# Mutating a nanobody against a Thiotrichaceae DUF4180 protein

The target is a DUF4180 domain-containing protein from Thiotrichaceae: MIMSSAKTLLAIIEIGGYPDFSALYQQAGYQVLKTNTMRKALSILNKNHPTVIVAEFIFGPTHSFVVSNIDSLLAMLASKHPETKLILFVDKTEVHHLEKLHQRYADMVKVDWLFYPIESEALFKCLIS

The starting nanobody, numbered sequentially rather than by an antibody scheme: QVQLVESGGGLVQPGRSLRLSCAASGYDFSSYPMAWYRQAPGKQRELVASINSEGYTLYADSVKGRFTISRDNGKNTVYLQMNSLKPEDTAVYYCNVRRDDYWGQGTQVTVSS

A model of the two together, with the target as the first chain:
Amino acid sequence: MIMSSAKTLLAIIEIGGYPDFSALYQQAGYQVLKTNTMRKALSILNKNHPTVIVAEFIFGPTHSFVVSNIDSLLAMLASKHPETKLILFVDKTEVHHLEKLHQRYADMVKVDWLFYPIESEALFKCLIS
Amino acid sequence: QVQLVESGGGLVQPGRSLRLSCAASGYDFSSYPMAWYRQAPGKQRELVASINSEGYTLYADSVKGRFTISRDNGKNTVYLQMNSLKPEDTAVYYCNVRRDDYWGQGTQVTVSS
């Protein structure tokens, strides 16, 4: 087990549309890194080992296959950051897509989820657990 | 130290029900997601259902509509209500607090004519 001496949270805000939780993250004891694309998030993860990642679960039939925006993130976490907790913001209409993804990665990545609208108290509870 | 103890398994006929329990201790139970897994002989362990600290649930397709995961934070216990049991549900059932490698010993469920 690799021990971290610092508490860092990576917030991946691809769409947004919910409150800015930066103050809540700081209240939970995190230094906050923000990025607005998954490509930049993966680049950050090559050099950083955050304690928590907050990301949006986005699933769509775009392009030639049906995948979520976080499949590459989960692969990175499983291989290089197995201690990092991932908190997913999920639209309730996407539950069955989340279920399939969760079944694949539940043993490899520490995943938690919250449904929109995101309540600050629920998020804080996830952050301190 | 984290401890997870499963109970409630048994031998039942197809179409019947069982309720599994998982008693947890040694950590802040109410703050973590919990899951049920199962493993049949010769097969890989598979996720059955998960429930987070807010009570939101996720299910495997093979059990959705038949199984219900729930938690009682006052008793530090997670349940799996298993209805309309089928022979393919035969397995050892394990509860788990995520991938922290804390597993119970499991409880055997056998569904047989």
């Amino acid at each position: 087990m690799i021990m971290s001496s610092a508490k860092t949270l990576l917030a991946i805000i691809e769409i947004g549309g919910y409150p800015d939780f930066s103050a809540l993250y700081q209240q939970a004891g995190y230094q906050v890194l923000k990025t607005n694309t998954m490509r930049k998030a993966l680049s950050i993860l090559n050099k950083n080992h955050p304690t928590v990642i907050v990301a949006e679960f986005i699933f769509g039939p775009t392009h030639s296959f049906v995948v979520s925006n976080i499949d590459s993130l989960l692969a990175m976490l499983a291989s290089k950051h197995p201690e990092t907790k991932l908190i997913l913001f999920v639209d309730k209409t996407e539950v069955h897509h989340l279920e399939k993804l969760h079944q694949r990665y539940a043993d490899m990545v520490k995943v938690d989820w919250l449904f929109y609208p995101i309540e600050s108290e629920a998020l804080f509870k996830c952050l301190i657990s | 130290q984290v401890q997870l103890v499963e109970s409630g398994g048994g031998l039942v006929q197809p179409g019947r029900s069982l309720r599994l329990s998982c008693a947890a201790s040694g950590y802040d139970f109410s703050s973590y997601p919990m899951a049920w897994y199962r493993q049949a002989p010769g097969k890989q362990r598979e996720l059955v259902a998960s429930i987070n600290s807010e009570g939101y649930t996720l299910y495997a397709d093979s059990v959705k509509g038949r199984f219900t995961i729930s938690r009682d934070n006052g008793k530090n216990t997670v349940y799996l209500q298993m209805n309309s049991l089928k022979p393919e549900d035969t397995a050892v059932y394990y509860c788990n607090v995520r991938r922290d490698d804390y597993w119970g010993q499991g409880t055997q469920v056998t569904v047989s004519s």

All structures and outcomes here are computed rather than measured, with each effect drawn from a comparison of predicted interfaces.

## 1. Thr57Trp

Binder Thr57, in CDR2, only grazes target Glu99. With Thr57Trp, predicted binding falls far below that of the starting design, our first reference. No reliable binding arrangement emerges, perhaps because the bulky indole disturbs the loop.

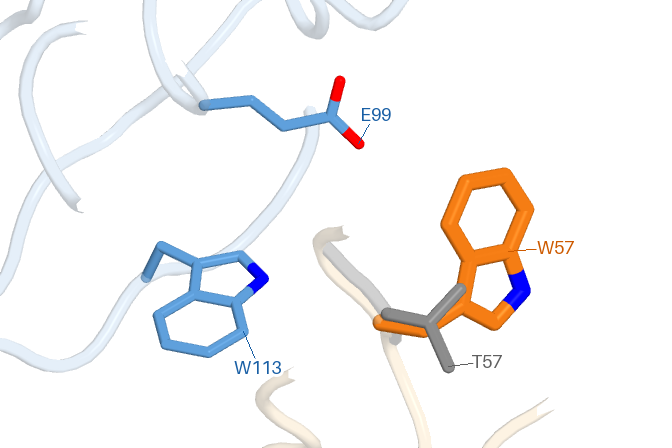
Thr57Trp near target Glu99 and Trp113, with the old side chain gray, the new one orange and target residues blue. In every panel, a dashed line is a polar contact in that particular model; the text goes by what most predictions agree on, which may be fewer bonds.

## 2. Tyr56Phe

Binder Tyr56, in CDR2, rests against target Phe115. The prediction is that Tyr56Phe strengthens binding, and this design becomes the reference.

The ring now meets target Trp113 as well as Phe115, suggesting that this aromatic patch prefers a ring without a polar hydroxyl. Elsewhere, binder Glu54 gains a salt bridge to target Lys125, while binder Ser31 and Leu47 lose some packing.

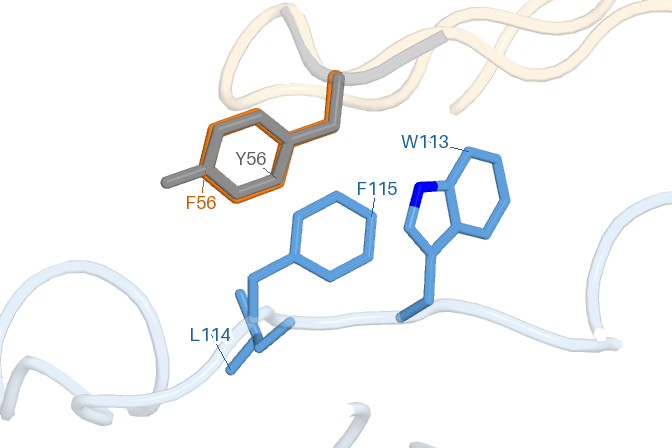
Tyr56Phe beside target Trp113, Leu114 and Phe115.

## 3. Ser30Tyr

Binder Ser30, in CDR1, just brushes target Lys125. With Ser30Tyr in place, the modelled binder roughly matches the reference, so serine stays. Binder Leu47 regains packing with target Gln103, but the tyrosine finds no lasting partner and probably lies too far out to contribute.

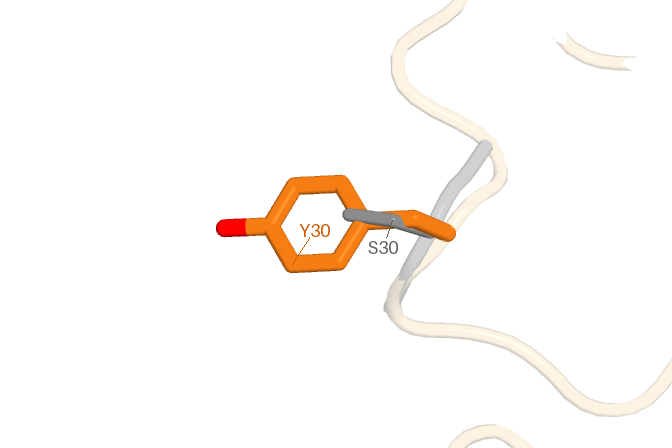
Ser30Tyr, with no target residue near enough to draw.

## 4. Leu58Trp

Binder Leu58, in CDR2, nestles among target Leu98, Glu99, His102 and Trp113. The Leu58Trp variant is predicted to bind far less tightly than the reference. It cannot be placed confidently on the target, and tryptophan is plausibly too large for this space between helix and strand.

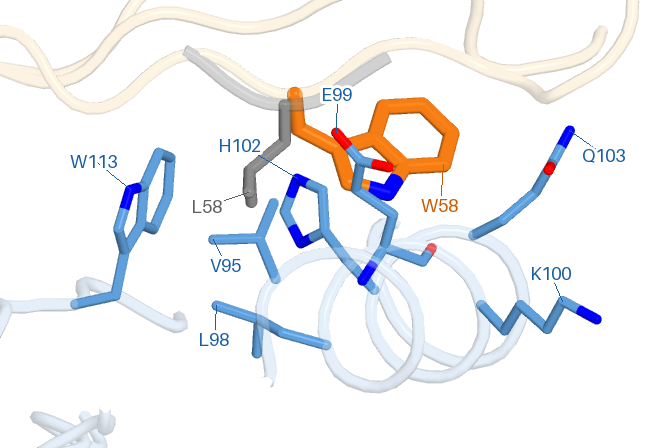
Leu58Trp overlaid on the reference pose, with target residues including Leu98, Glu99, His102 and Trp113.

## 5. Tyr59Ile

Binder Tyr59, in CDR2, hydrogen-bonds through its backbone to target Glu99. The Tyr59Ile variant is expected to bind less strongly than the reference and is set aside.

The backbone bond survives, and binder Leu47 picks up target Gln103. However, hydrogen bonds from binder Tyr37 to target Asp107 and from binder Asn52 to target Asp112 disappear. A beta-branched side chain may subtly change how the binder sits.

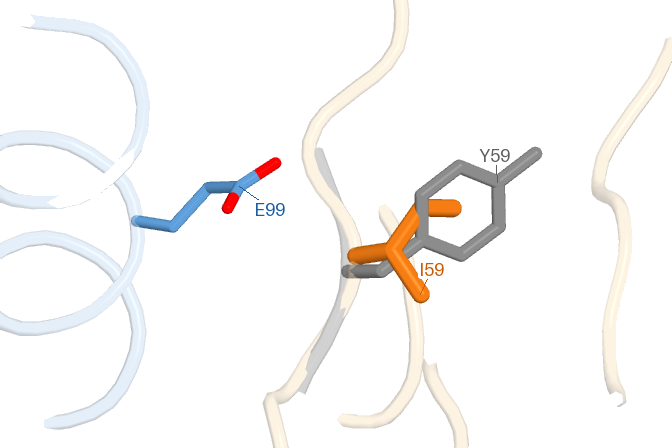
Tyr59Ile next to target Glu99.

## 6. Leu58Val

This mutation shortens the binder leucine that touches target Leu98, Glu99, His102 and Trp113. Computed binding drops far below the reference. The model finds no convincing complex, possibly because valine, though hydrophobic, cannot reach across the space leucine fills.

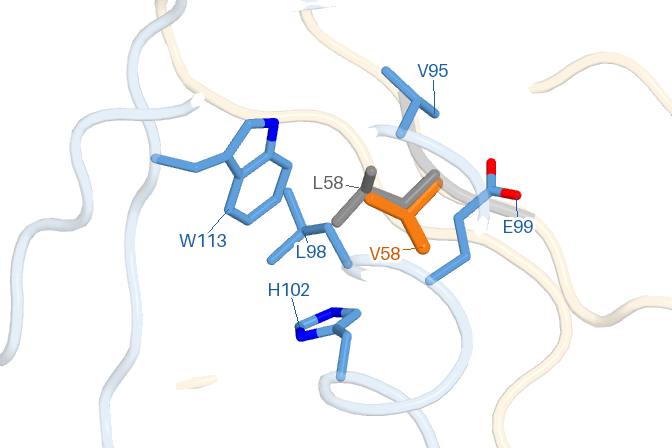
Leu58Val overlaid on the reference pose, near target Val95, Leu98, Glu99, His102 and Trp113.

## 7. Ser31Val

Binder Ser31, in CDR1, makes a backbone hydrogen bond to target Ser129. The model suggests that Ser31Val strengthens binding, so it joins Tyr56Phe in the reference.

Valine keeps the bond and also leans against Ser129, while binder Leu47 recovers contact with target Ala106. A somewhat larger, nonpolar side chain seems to suit this end of the target chain.

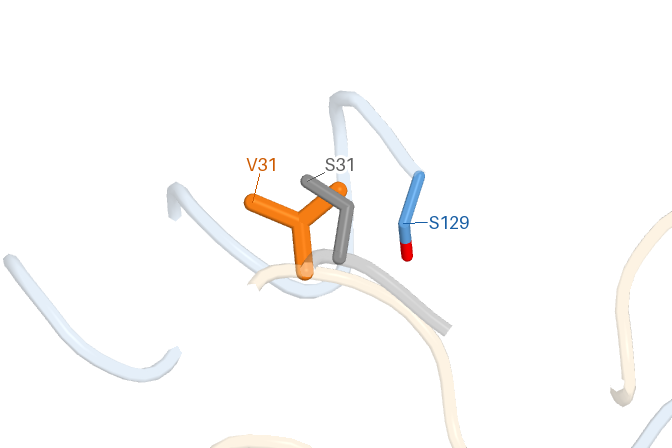
Ser31Val beside target Ser129.

## 8. Asn52Phe

Binder Asn52, in CDR2, hydrogen-bonds to target Asp112 and the backbone of Trp113, and also lies against that tryptophan. With Asn52Phe in place, the binder is predicted to fall far short of the reference. Its placement becomes uncertain, probably because the phenyl ring adds bulk and cannot make the amide's hydrogen bonds.

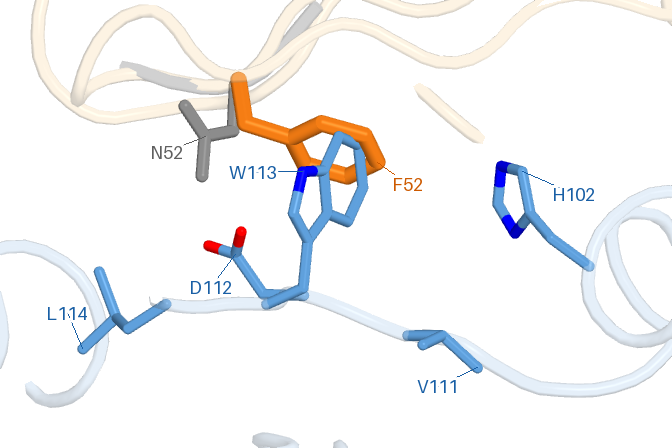
Asn52Phe overlaid on the reference pose, near target His102, Val111, Asp112, Trp113 and Leu114.

## 9. Asn52Val

Here a compact hydrophobic residue replaces the binder asparagine bonded to target Asp112 and Trp113. In the prediction, Asn52Val binds much less tightly than the reference. Again there is no dependable pose. Since valine is close to asparagine in size, lost hydrogen bonding is the likelier shared cause.

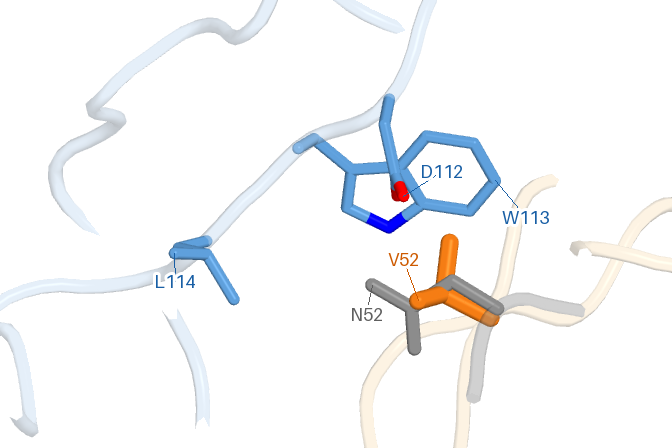
Asn52Val overlaid on the reference pose, near target Asp112, Trp113 and Leu114.

## 10. Val31Leu

Binder Val31 meets target Ser129 through both packing and a backbone hydrogen bond. The Val31Leu variant is expected to bind about as well as the reference, which keeps valine. Leucine retains the bond but not the packing, so that particular contact probably does not explain valine's advantage over serine.

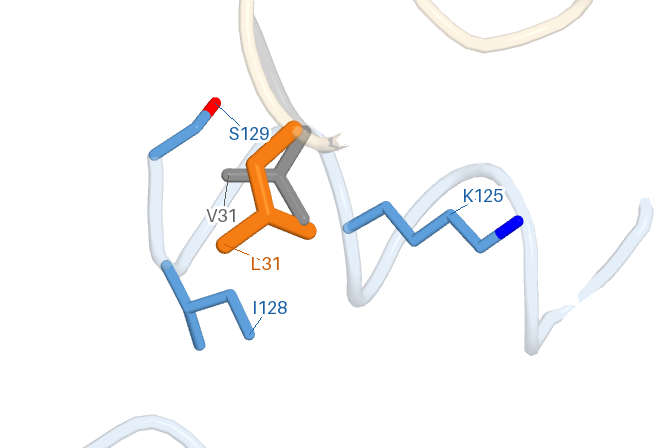
Val31Leu near target Lys125, Ile128 and Ser129.

## 11. Glu54Asn

Binder Glu54, in CDR2, touches target Ala122 and forms a salt bridge with Lys125. Glu54Asn raises predicted binding above the reference and is carried forward.

Asparagine gives up the salt bridge, but packs against both residues and hydrogen-bonds to the Ala122 backbone. Its amide can donate to a backbone carbonyl, which may be worth more than a charge pair competing with water.

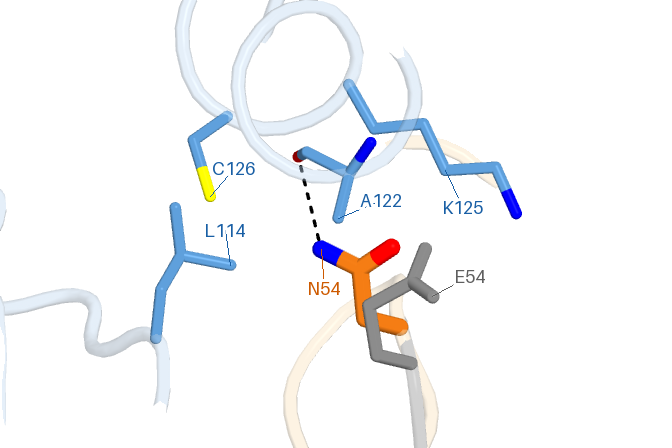
Glu54Asn among target Leu114, Ala122, Lys125 and Cys126.

## 12. Leu58Phe

This design puts a phenyl ring where binder Leu58 contacts target Leu98, Glu99, His102 and Trp113. The expectation from modelling is that Leu58Phe greatly weakens binding relative to the reference. As with tryptophan and valine, no trustworthy pose results, suggesting that the site depends on leucine's shape as well as its hydrophobicity.

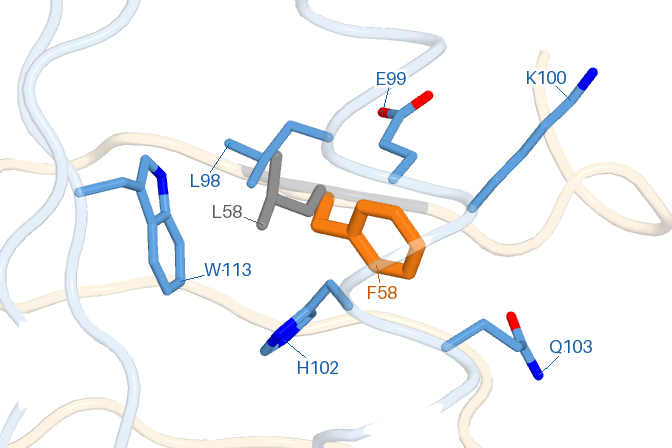
Leu58Phe overlaid on the reference pose, with target residues including Leu98, Glu99, His102 and Trp113.

## 13. Asn54Asp

Binder Asn54 bonds to the backbone of target Ala122 and sits against Ala122 and Lys125. With Asn54Asp in place, computed binding is much weaker than the reference's.

The Lys125 salt bridge returns, but the backbone bond goes. Binder Asn52 also loses its bond to target Asp112, and binder Phe56 loses contact with target Trp113 and Leu114. Both acids thus trail asparagine, which points to a preference for a neutral hydrogen-bond donor.

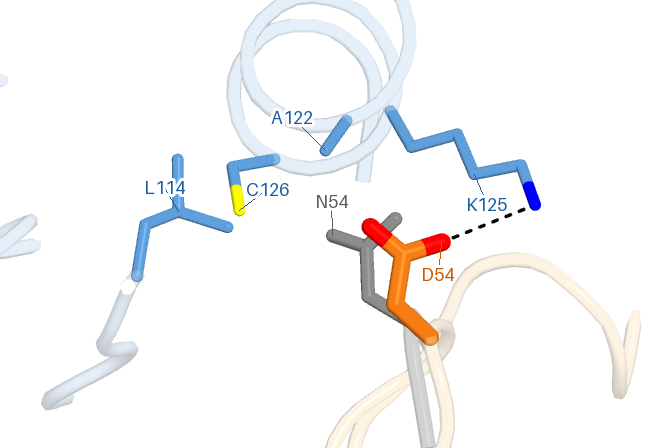
Asn54Asp among target Leu114, Ala122, Lys125 and Cys126.

## 14. Ser50Ala

Binder Ser50, in CDR2, hydrogen-bonds to target His102 and touches Trp113. The Ser50Ala variant is modelled as binding far less tightly than the reference. Alanine only skims both residues. Because the mutation removes just a hydroxyl, the bond to histidine is probably important.

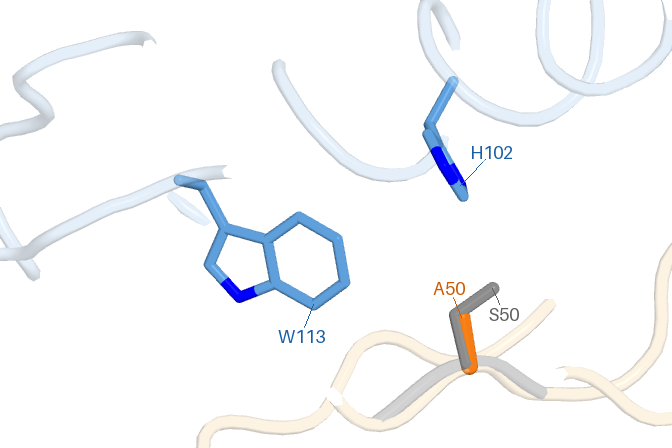
Ser50Ala beside target His102 and Trp113.

## 15. Ser53Glu

Binder Ser53, in CDR2, has only glancing contact with target Lys125. The Ser53Glu variant is expected to bind far more weakly than the reference. No clear pose emerges, and serine's sparse contacts do not explain why. Crowding or repulsion from target Asp112 is possible.

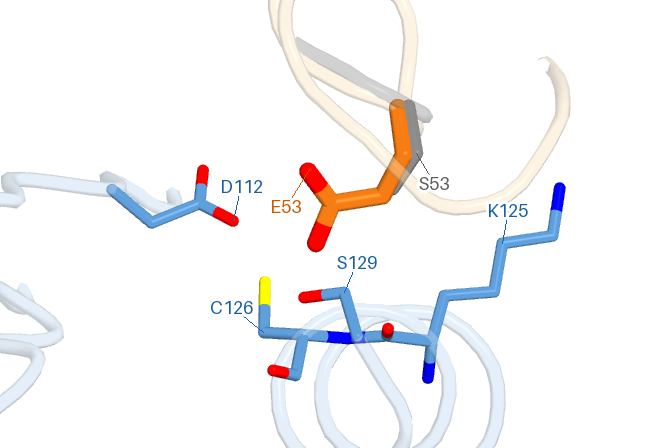
Ser53Glu overlaid on the reference pose, near target Asp112, Lys125, Cys126 and Ser129.

## 16. Arg99Asp

Binder Arg99, in CDR3, makes a backbone hydrogen bond to target Lys110. Arg99Asp sends predicted binding far below the reference.

The pose shifts, with aspartate touching target Thr37 and Arg39 and bonding to the Arg39 backbone. Aspartate could in principle keep the original backbone bond, so the charge reversal may instead unsettle the loop or favor another surface.

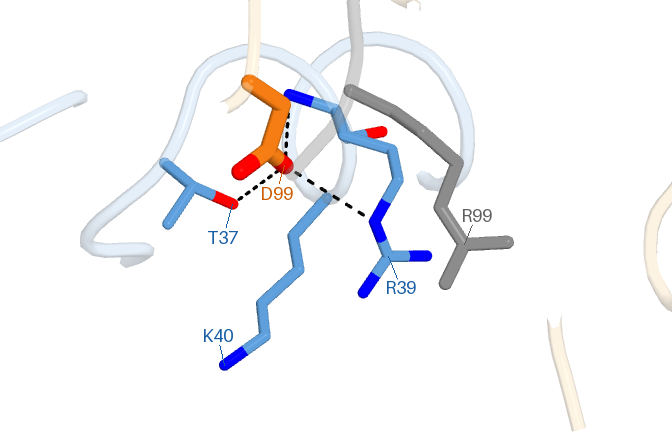
Arg99Asp near target Thr37, Arg39 and Lys40, with the reference binder overlaid on the variant's pose.

## The final design

The best design is Ser31Val+Glu54Asn+Tyr56Phe, with a confidently modelled interface and far better predicted binding than the start: QVQLVESGGGLVQPGRSLRLSCAASGYDFSVYPMAWYRQAPGKQRELVASINSNGFTLYADSVKGRFTISRDNGKNTVYLQMNSLKPEDTAVYYCNVRRDDYWGQGTQVTVSS

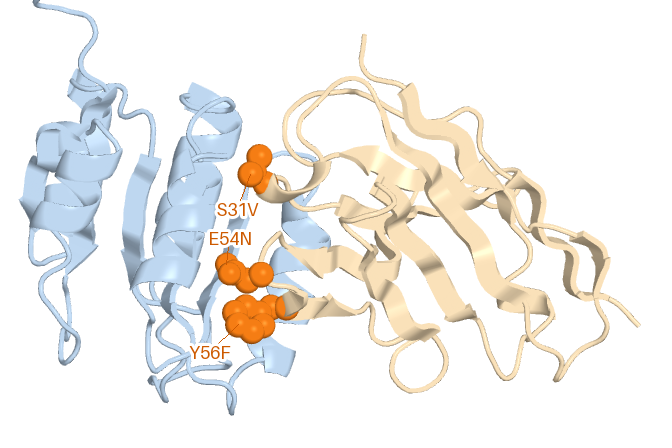
The final complex, with the target pale blue, the binder pale orange and the Ser31Val+Glu54Asn+Tyr56Phe side chains as orange spheres.

## What this target wants from a binder

The predictions favor a CDR2 fitted closely around target Trp113. For packing, they prefer binder Phe56 on the aromatic patch and Leu58 between helix and strand. For hydrogen bonding, they prefer small, neutral polar residues: Ser50 for target His102, Asn52 for target Asp112 and the Trp113 backbone, and Asn54 for the target Ala122 backbone.

Around this core, they favor valine or leucine at binder position 31 and keeping Tyr59 and Arg99. Binder framework residues Tyr37, Leu47 and Lys64 also contact the target, though no design tests them.

The predictions argue against resizing Leu58, removing the polar groups at binder positions 50 and 52, placing tryptophan at 57, or using acids at 53, 54 or 99, even with a target lysine nearby.